# An antibody Fv against Rpo4, one mutant at a time

The binder covered a largely acidic surface of the DNA-directed RNA polymerase subunit Rpo4. One part was a glutamate-rich loop with its flanking helices, which also offered a few hydrophobic side chains. The other was a second loop running into a helix that began with a cluster of carboxylates. All structures and binding effects described here were computed, not measured.

The target sequence: MTLEDEERYVSLVEVKNILKKVQKARKKERKELIYEQKTALRHAETFAKLSLSKTKNLIKELLENVEPIEEKHAYKIADLLPTHEDDVKTLFAKERVHLGDEDIKKILEIVHKNMS

The starting Fv: VH: EVQLLESGGGLVQPGGSLRLSCAASGFTFSNYAMSWVRQAPGKGLEWVSSISENGRDIYYADSVKGRFTISRDNSKNTLYLQMNSLRAEDTAVYYCARGLDDDIMSAGGMEVWGQGTTVTVSS VL: QAVLTQPASLSASPGASASLTCTLRSGISVSGRKVYWYQQKPGSPPQYLLRYINDLYKQQGSGVPSRFSGSKDASANAGILLISGLQSEDEADYYCMIIHGSSRVFGGGTKLTVL

Here is the predicted structure of the unmutated complex.
Amino acid sequence: MTLEDEERYVSLVEVKNILKKVQKARKKERKELIYEQKTALRHAETFAKLSLSKTKNLIKELLENVEPIEEKHAYKIADLLPTHEDDVKTLFAKERVHLGDEDIKKILEIVHKNMS
Amino acid sequence: EVQLLESGGGLVQPGGSLRLSCAASGFTFSNYAMSWVRQAPGKGLEWVSSISENGRDIYYADSVKGRFTISRDNSKNTLYLQMNSLRAEDTAVYYCARGLDDDIMSAGGMEVWGQGTTVTVSS
Amino acid sequence: QAVLTQPASLSASPGASASLTCTLRSGISVSGRKVYWYQQKPGSPPQYLLRYINDLYKQQGSGVPSRFSGSKDASANAGILLISGLQSEDEADYYCMIIHGSSRVFGGGTKLTVL
Repeated sequence: MTLEDEERYVSLVEVKNILKKVQKARKKERKELIYEQKTALRHAETFAKLSLSKTKNLIKELLENVEPIEEKHAYKIADLLPTHEDDVKTLFAKERVHLGDEDIKKILEIVHKNMS
Repeated sequence: EVQLLESGGGLVQPGGSLRLSCAASGFTFSNYAMSWVRQAPGKGLEWVSSISENGRDIYYADSVKGRFTISRDNSKNTLYLQMNSLRAEDTAVYYCARGLDDDIMSAGGMEVWGQGTTVTVSS
Repeated sequence: QAVLTQPASLSASPGASASLTCTLRSGISVSGRKVYWYQQKPGSPPQYLLRYINDLYKQQGSGVPSRFSGSKDASANAGILLISGLQSEDEADYYCMIIHGSSRVFGGGTKLTVL
């Protein structure tokens, strides 16, 4: 066990992969996941749409190509995969980040590219 | 070879106007966001304005809003800065800067800089 | 209060390392934020060095030696430019930059002297 000094962002697909590992380890000990872990795994299995490698590439492309967004925004986009301008505007409605029209366009293009 | 060449600097009285140009070559100009950054004599860098690839998103530093207008002509590969109501504190070297590579993997930052053009506002 | 604060000067010996800090104003978190670094030598325009978010998401400028690297000190709310194996040509002014709202904000710059 290593205690990290800082927390990091994780995607839904990462949560899925981590919890599947924990589940496998607990099955070897004849144990199940606890209720909260089962609920989280079910959610991640239902809603993670992209592979881990595509998710990582999507986050990287967003951070590299969309100037004003921060890491938390890229992870949120990767989990929700907005496909329309209104979806993007809704995701950022309460954020302290200003998106221009070109920023929104780039977000949508990058999401679309990685869903193909 | 990627190059940016500023021109249009000079000596002007307070309240006067100048128009700076930045001629771009060696890359597809319309794929890049562009910026103006200035540096007063003996001072640090100050961002002035940025404009998106297609010219739709325009941003200004508070110190120049209402006085300066950034624009671009993608058919001429040229960035402009129209400076009106000039003040002594606008005296600086003005740099034209291009964002990172036009690969969709690389946006933001100010990777390529011109040599600068000097604007002196003095009575 | 300035958005970004950099020490005015720093001295270090050839072959040593220099750690240049860029502290963000209270209320603006360095965590998850892009921090850009630029080098400027006397009489020359600035040159882009790198952009750092964390070790997973970072970019080195073209032709910039790997001895230049980024990091962050979360407890100090600061971006850090680390220059290892200092050479005499590393003597320059160094600026950090962030995007804040619709603005691009530079720090005041640090003059690095290589003894």

Residues are numbered sequentially along each chain, not by an antibody convention.

## 1. Heavy-chain Asn54→Gly

Heavy-chain Asn54, in CDR-H2, hydrogen-bonded to target Glu102. The glycine mutant's predicted affinity was higher than that of the starting design, and the change was kept.

Glycine bonded to the same glutamate through its backbone, and heavy-chain Ser52 gained a hydrogen bond to it too. Glycine's conformational freedom probably let the loop settle around the carboxylate.

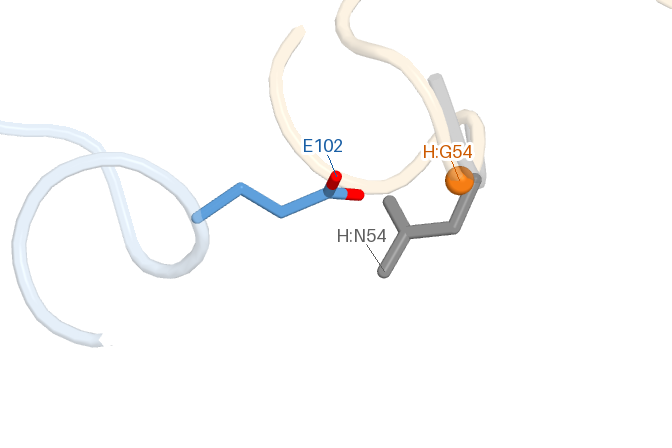
Heavy-chain Asn54→Gly beside target Glu102, with the old side chain in gray, the new residue in orange and the target in blue. Only one of the repeated predictions is pictured each time, with dashes for its possible hydrogen bonds; the discussion ignores those that don't recur across predictions.

## 2. Light-chain Asn54→Tyr

In CDR-L2, light-chain Asn54 made a hydrogen bond to target Glu71. Carrying tyrosine there, the Fv was predicted to be a much weaker binder than the best design so far, so asparagine stayed.

The mutant could not be placed reliably on the target. A bulky ring may not fit where the small amide sat, but there were no contacts to confirm this.

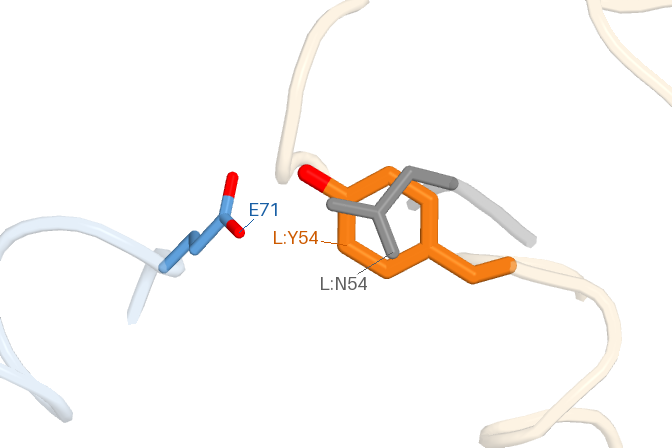
Light-chain Asn54→Tyr with target Glu71.

## 3. Heavy-chain Asp102→His

Heavy-chain Asp102, in CDR-H3, rested against target Asn65, close to the like charge of target Glu64. The modelled complex with histidine was tighter than that of the best design so far, and this change was carried forward.

Histidine kept the contact with target Asn65 without the negative charge. Relief of repulsion was the likeliest explanation.

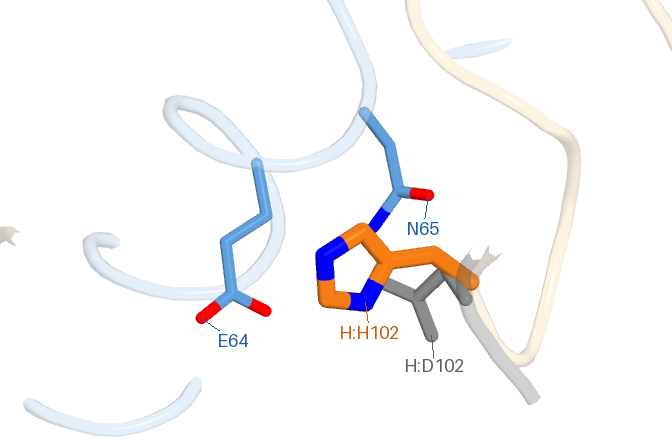
Heavy-chain Asp102→His with target Glu64 and Asn65.

## 4. Heavy-chain Met105→Glu

Further along CDR-H3, heavy-chain Met105 now lay against target Lys106. Glutamate, placed in the best design so far, shifted predicted binding unfavorably and was dropped.

It found no stable partner, not even the lysine, and heavy-chain Arg56 lost its backbone hydrogen bond to target Glu102. Methionine's nonpolar packing presumably suited this acidic neighborhood better than another carboxylate.

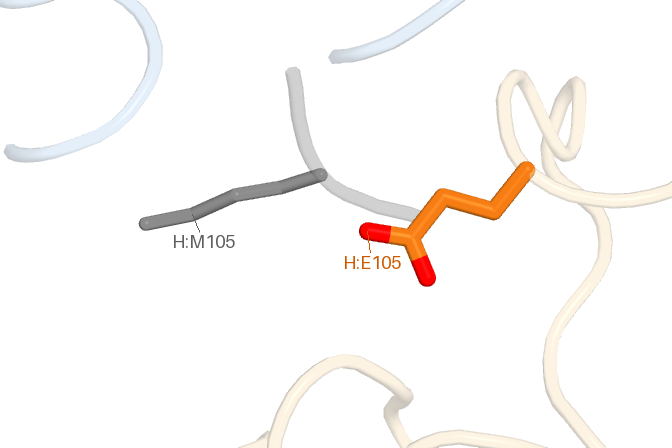
Heavy-chain Met105→Glu, with the old binder laid onto the new pose and no target residue near enough to draw.

## 5. Light-chain Ser31→Ala

Light-chain Ser31, in CDR-L1, only grazed target Glu70. The alanine mutant's computed affinity was about the same as that of the best design so far, and serine was retained.

Alanine brushed the same glutamate, suggesting that the hydroxyl contributed little. Elsewhere, heavy-chain Ala107 met target Glu64, while heavy-chain His102 left target Asn65.

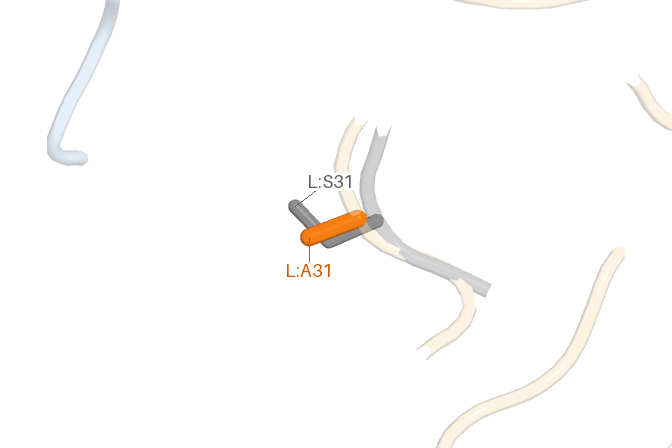
Light-chain Ser31→Ala, with no target residue close enough to show.

## 6. Heavy-chain Tyr59→Arg

Heavy-chain Tyr59, in CDR-H2, leaned on target His98. With arginine, the Fv was expected to bind more weakly than the best design so far, so tyrosine remained.

Arginine merely skimmed target His98, Leu99, Gly100 and Asp103. Heavy-chain Gly55 and Arg56 lost their backbone bonds to target Glu102, although heavy-chain Glu53 gained one. A complementary charge apparently could not replace the ring's packing, which may also have steadied the loop.

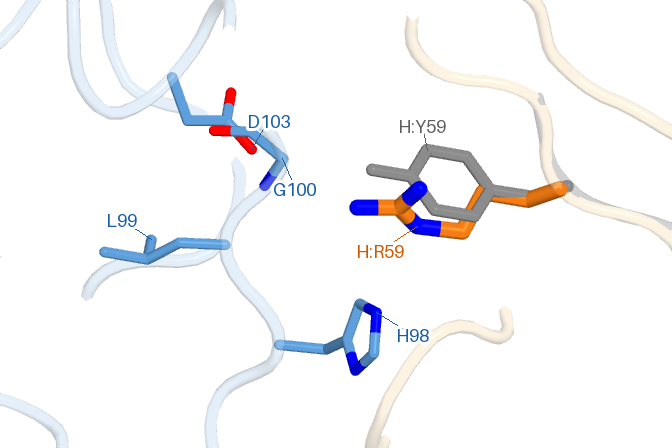
Heavy-chain Tyr59→Arg with target His98, Leu99, Gly100 and Asp103.

## 7. Heavy-chain Ile104→Ser

Heavy-chain Ile104, in CDR-H3, made only glancing contact with target Glu61, Asn65 and Lys113. The complex bearing serine was predicted to be about as tight as that of the best design so far, and the change was not adopted.

Serine had no lasting contact with the target. The isoleucine had probably buried too little surface in this design to be missed.

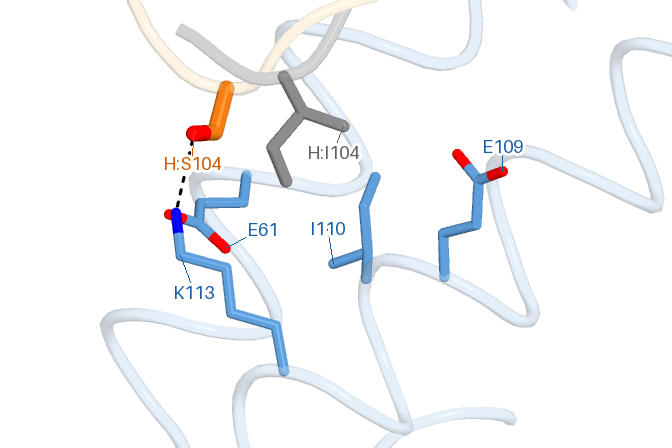
Heavy-chain Ile104→Ser with target Glu61, Glu109, Ile110 and Lys113.

## 8. Light-chain Gly32→His

Light-chain Gly32, in CDR-L1, shared a backbone-to-backbone hydrogen bond with target Glu71. Putting histidine into the best design so far moved computed binding in an unfavorable direction, and glycine stayed.

Histidine preserved that bond, added another to target Glu71 and touched target Tyr9, so the local contacts did not explain the result. Heavy-chain Gly55, however, lost its backbone bond to target Glu102, perhaps because the added bulk shifted the Fv.

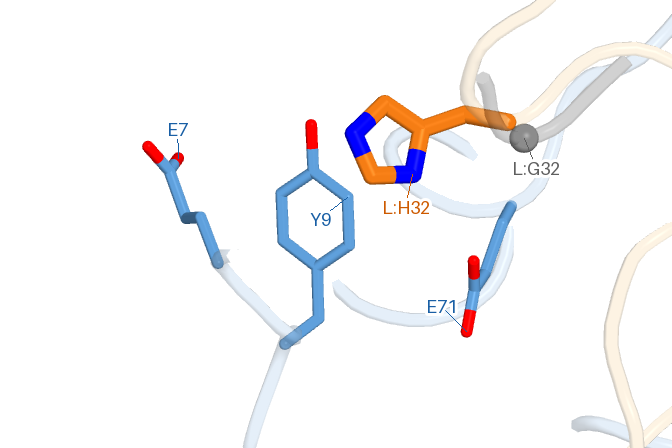
Light-chain Gly32→His with target Glu7, Tyr9 and Glu71.

## 9. Heavy-chain Ser106→Asp

Heavy-chain Ser106, in CDR-H3, hydrogen-bonded through its backbone to target Lys106. Predicted affinity was lower for the aspartate mutant than for the best design so far, and it was set aside.

The bond disappeared, and the new carboxylate sat near target Glu64. Repulsion between the two acids probably displaced the loop.

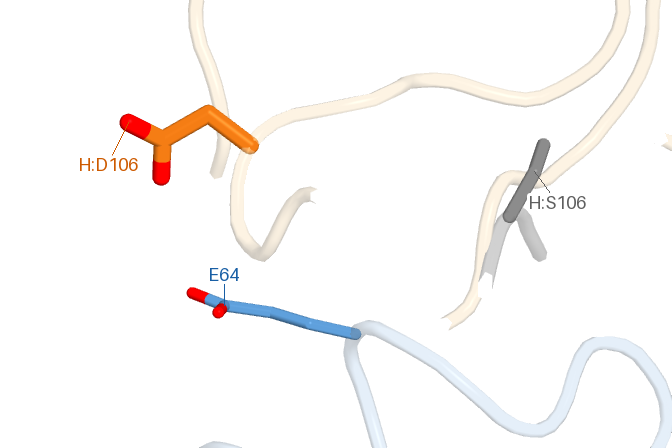
Heavy-chain Ser106→Asp with target Glu64, the old binder laid onto the new pose.

## 10. Heavy-chain Ser52→His

Heavy-chain Ser52, in CDR-H2, both touched target Glu102 and hydrogen-bonded to it. Carrying histidine, the Fv was modelled to bind much like the best design so far, which kept its serine.

Histidine maintained the packing but lost the hydrogen bond. New backbone bonds from heavy-chain Glu53 and Asp57 to the same glutamate may have made up the difference.

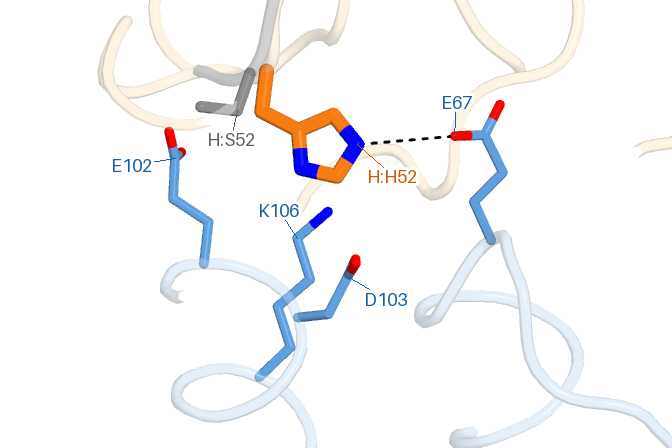
Heavy-chain Ser52→His with target Glu67, Glu102, Asp103 and Lys106.

## 11. Heavy-chain Asp57→Leu + light-chain Gly101→Trp

Heavy-chain Asp57, in CDR-H2, lay against target Gly100 and Asp101 and hydrogen-bonded to the backbone of target Asp101 and Glu102, amid like charges. Light-chain Gly101, in CDR-L3, lightly brushed target Arg96 and His98. The predicted complex with both changes was far looser than that of the best design so far, and neither was kept.

No dependable binding arrangement emerged. Leucine could not have made aspartate's bonds at the start of the helix, and tryptophan may have crowded the target loop, but their effects could not be separated.

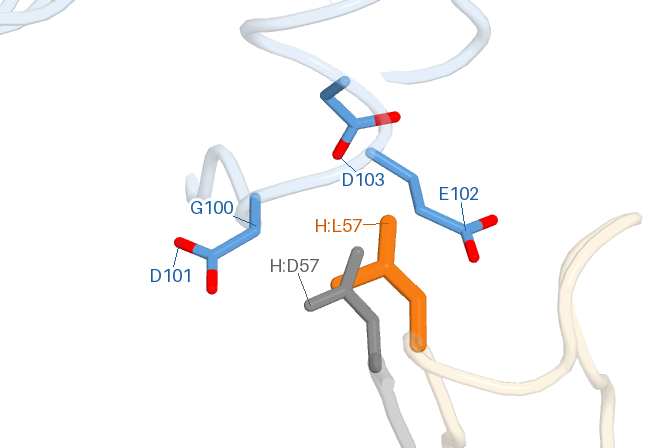
Heavy-chain Asp57→Leu with target Gly100, Asp101, Glu102 and Asp103.

## 12. Light-chain Ser31→Ile

Light-chain Ser31, just within reach of target Glu70, was this time replaced by a branched hydrophobic residue. In the best design so far, isoleucine left predicted binding about where it was and was not retained.

It made no persistent target contact. Together with the alanine result, this suggested a tolerant position at the rim.

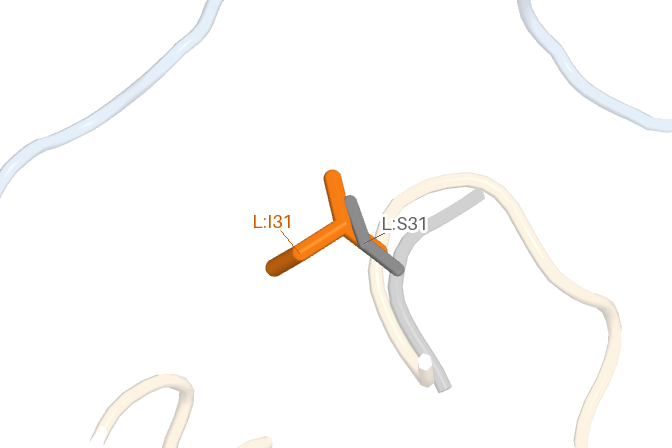
Light-chain Ser31→Ile, with no target residue near enough to appear.

## 13. Heavy-chain Glu53→Ile + heavy-chain Asp101→Asn

Heavy-chain Glu53, in CDR-H2, formed a salt bridge with target Lys106 but sat near target Glu102. Heavy-chain Asp101, in CDR-H3, had no regular partner on the target. The double mutant's computed affinity exceeded that of the best design so far, and both changes were carried forward.

The isoleucine only grazed target Glu102, as the asparagine did target Asn65. CDR-H3 gained contacts, however: heavy-chain Ile104 met target Glu67, heavy-chain Met105 met target Glu102, and heavy-chain Ser106 hydrogen-bonded to target Asp103. Shedding two negative charges plausibly outweighed losing the salt bridge and some packing, though neither change was tested alone.

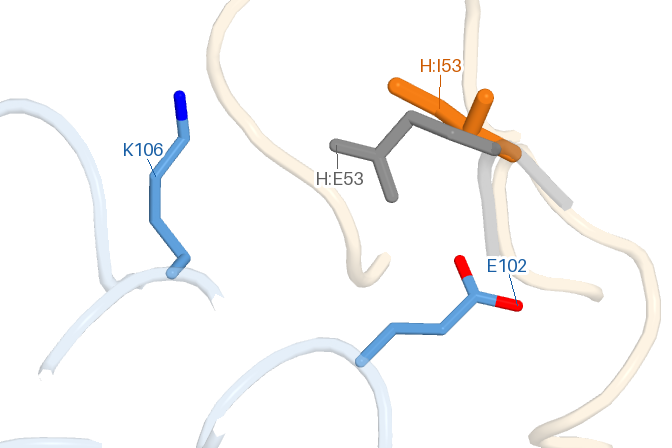
Heavy-chain Glu53→Ile with target Glu102 and Lys106.

## 14. Heavy-chain Arg56→Ser

Heavy-chain Arg56, in CDR-H2, rested on target Glu102 and bonded to it through the backbone, with its own charge near target Lys105. With serine, the Fv was predicted to bind about as well as the best design so far, so arginine stayed.

Serine kept the backbone bond and added one from its hydroxyl to the same glutamate. That bond and the reduced repulsion may have balanced the lost packing.

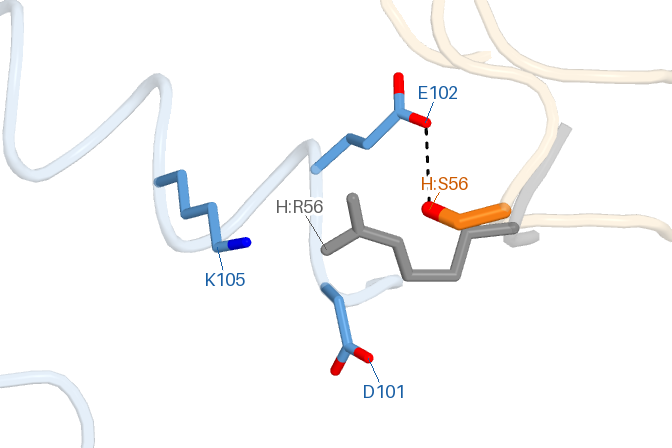
Heavy-chain Arg56→Ser with target Asp101, Glu102 and Lys105.

## The best design and what the target wants

The best design overall was mutant 13, carrying heavy-chain Glu53→Ile + Asn54→Gly + Asp101→Asn + Asp102→His and an unchanged light chain. Its predicted binding was far better than that of the start, and its interface was modelled with confidence.

Its sequence: VH: EVQLLESGGGLVQPGGSLRLSCAASGFTFSNYAMSWVRQAPGKGLEWVSSISIGGRDIYYADSVKGRFTISRDNSKNTLYLQMNSLRAEDTAVYYCARGLNHDIMSAGGMEVWGQGTTVTVSS VL: QAVLTQPASLSASPGASASLTCTLRSGISVSGRKVYWYQQKPGSPPQYLLRYINDLYKQQGSGVPSRFSGSKDASANAGILLISGLQSEDEADYYCMIIHGSSRVFGGGTKLTVL

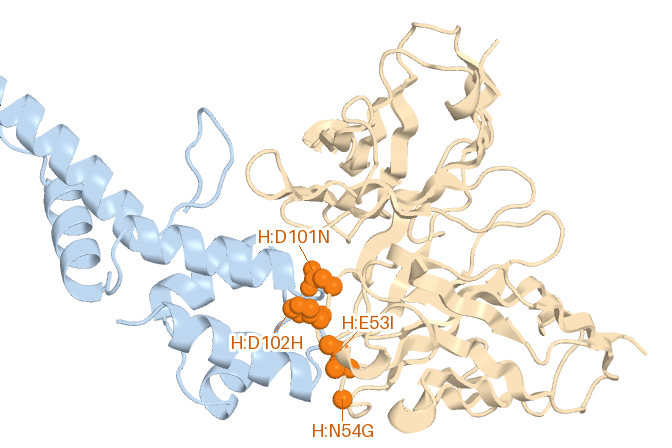
The whole final complex, with the target in pale blue, the binder in pale orange and the side chains that differ from the start as orange spheres.

On the heavy-chain side, the predictions favored a CDR-H2 that held target Glu102 with backbone hydrogen bonds, helped by glycine at position 54. They preferred an aromatic ring to arginine at heavy-chain position 59, against target His98. In CDR-H3 they favored histidine at 102, methionine at 105 and serine at 106, each over an acid.

On the light-chain side, the favored design kept Gly32 and the small amide of Asn54 against target Glu71, where larger residues fared worse. Light-chain Ile53 and Tyr57 covered target Leu63, light-chain Lys34 bonded to the target loop's backbone, and light-chain Arg33 and Arg51 paired with target Glu70 and Glu67, respectively, although none of these was varied. Light-chain position 31 and heavy-chain positions 52, 56 and 104 tolerated the changes tried.

Overall, the predictions favored avoiding bulk beside target Glu71 and removing carboxylates that faced this acidic surface. The possible exception was heavy-chain Asp57, whose bonds to the target backbone may have repaid the cost of its charge.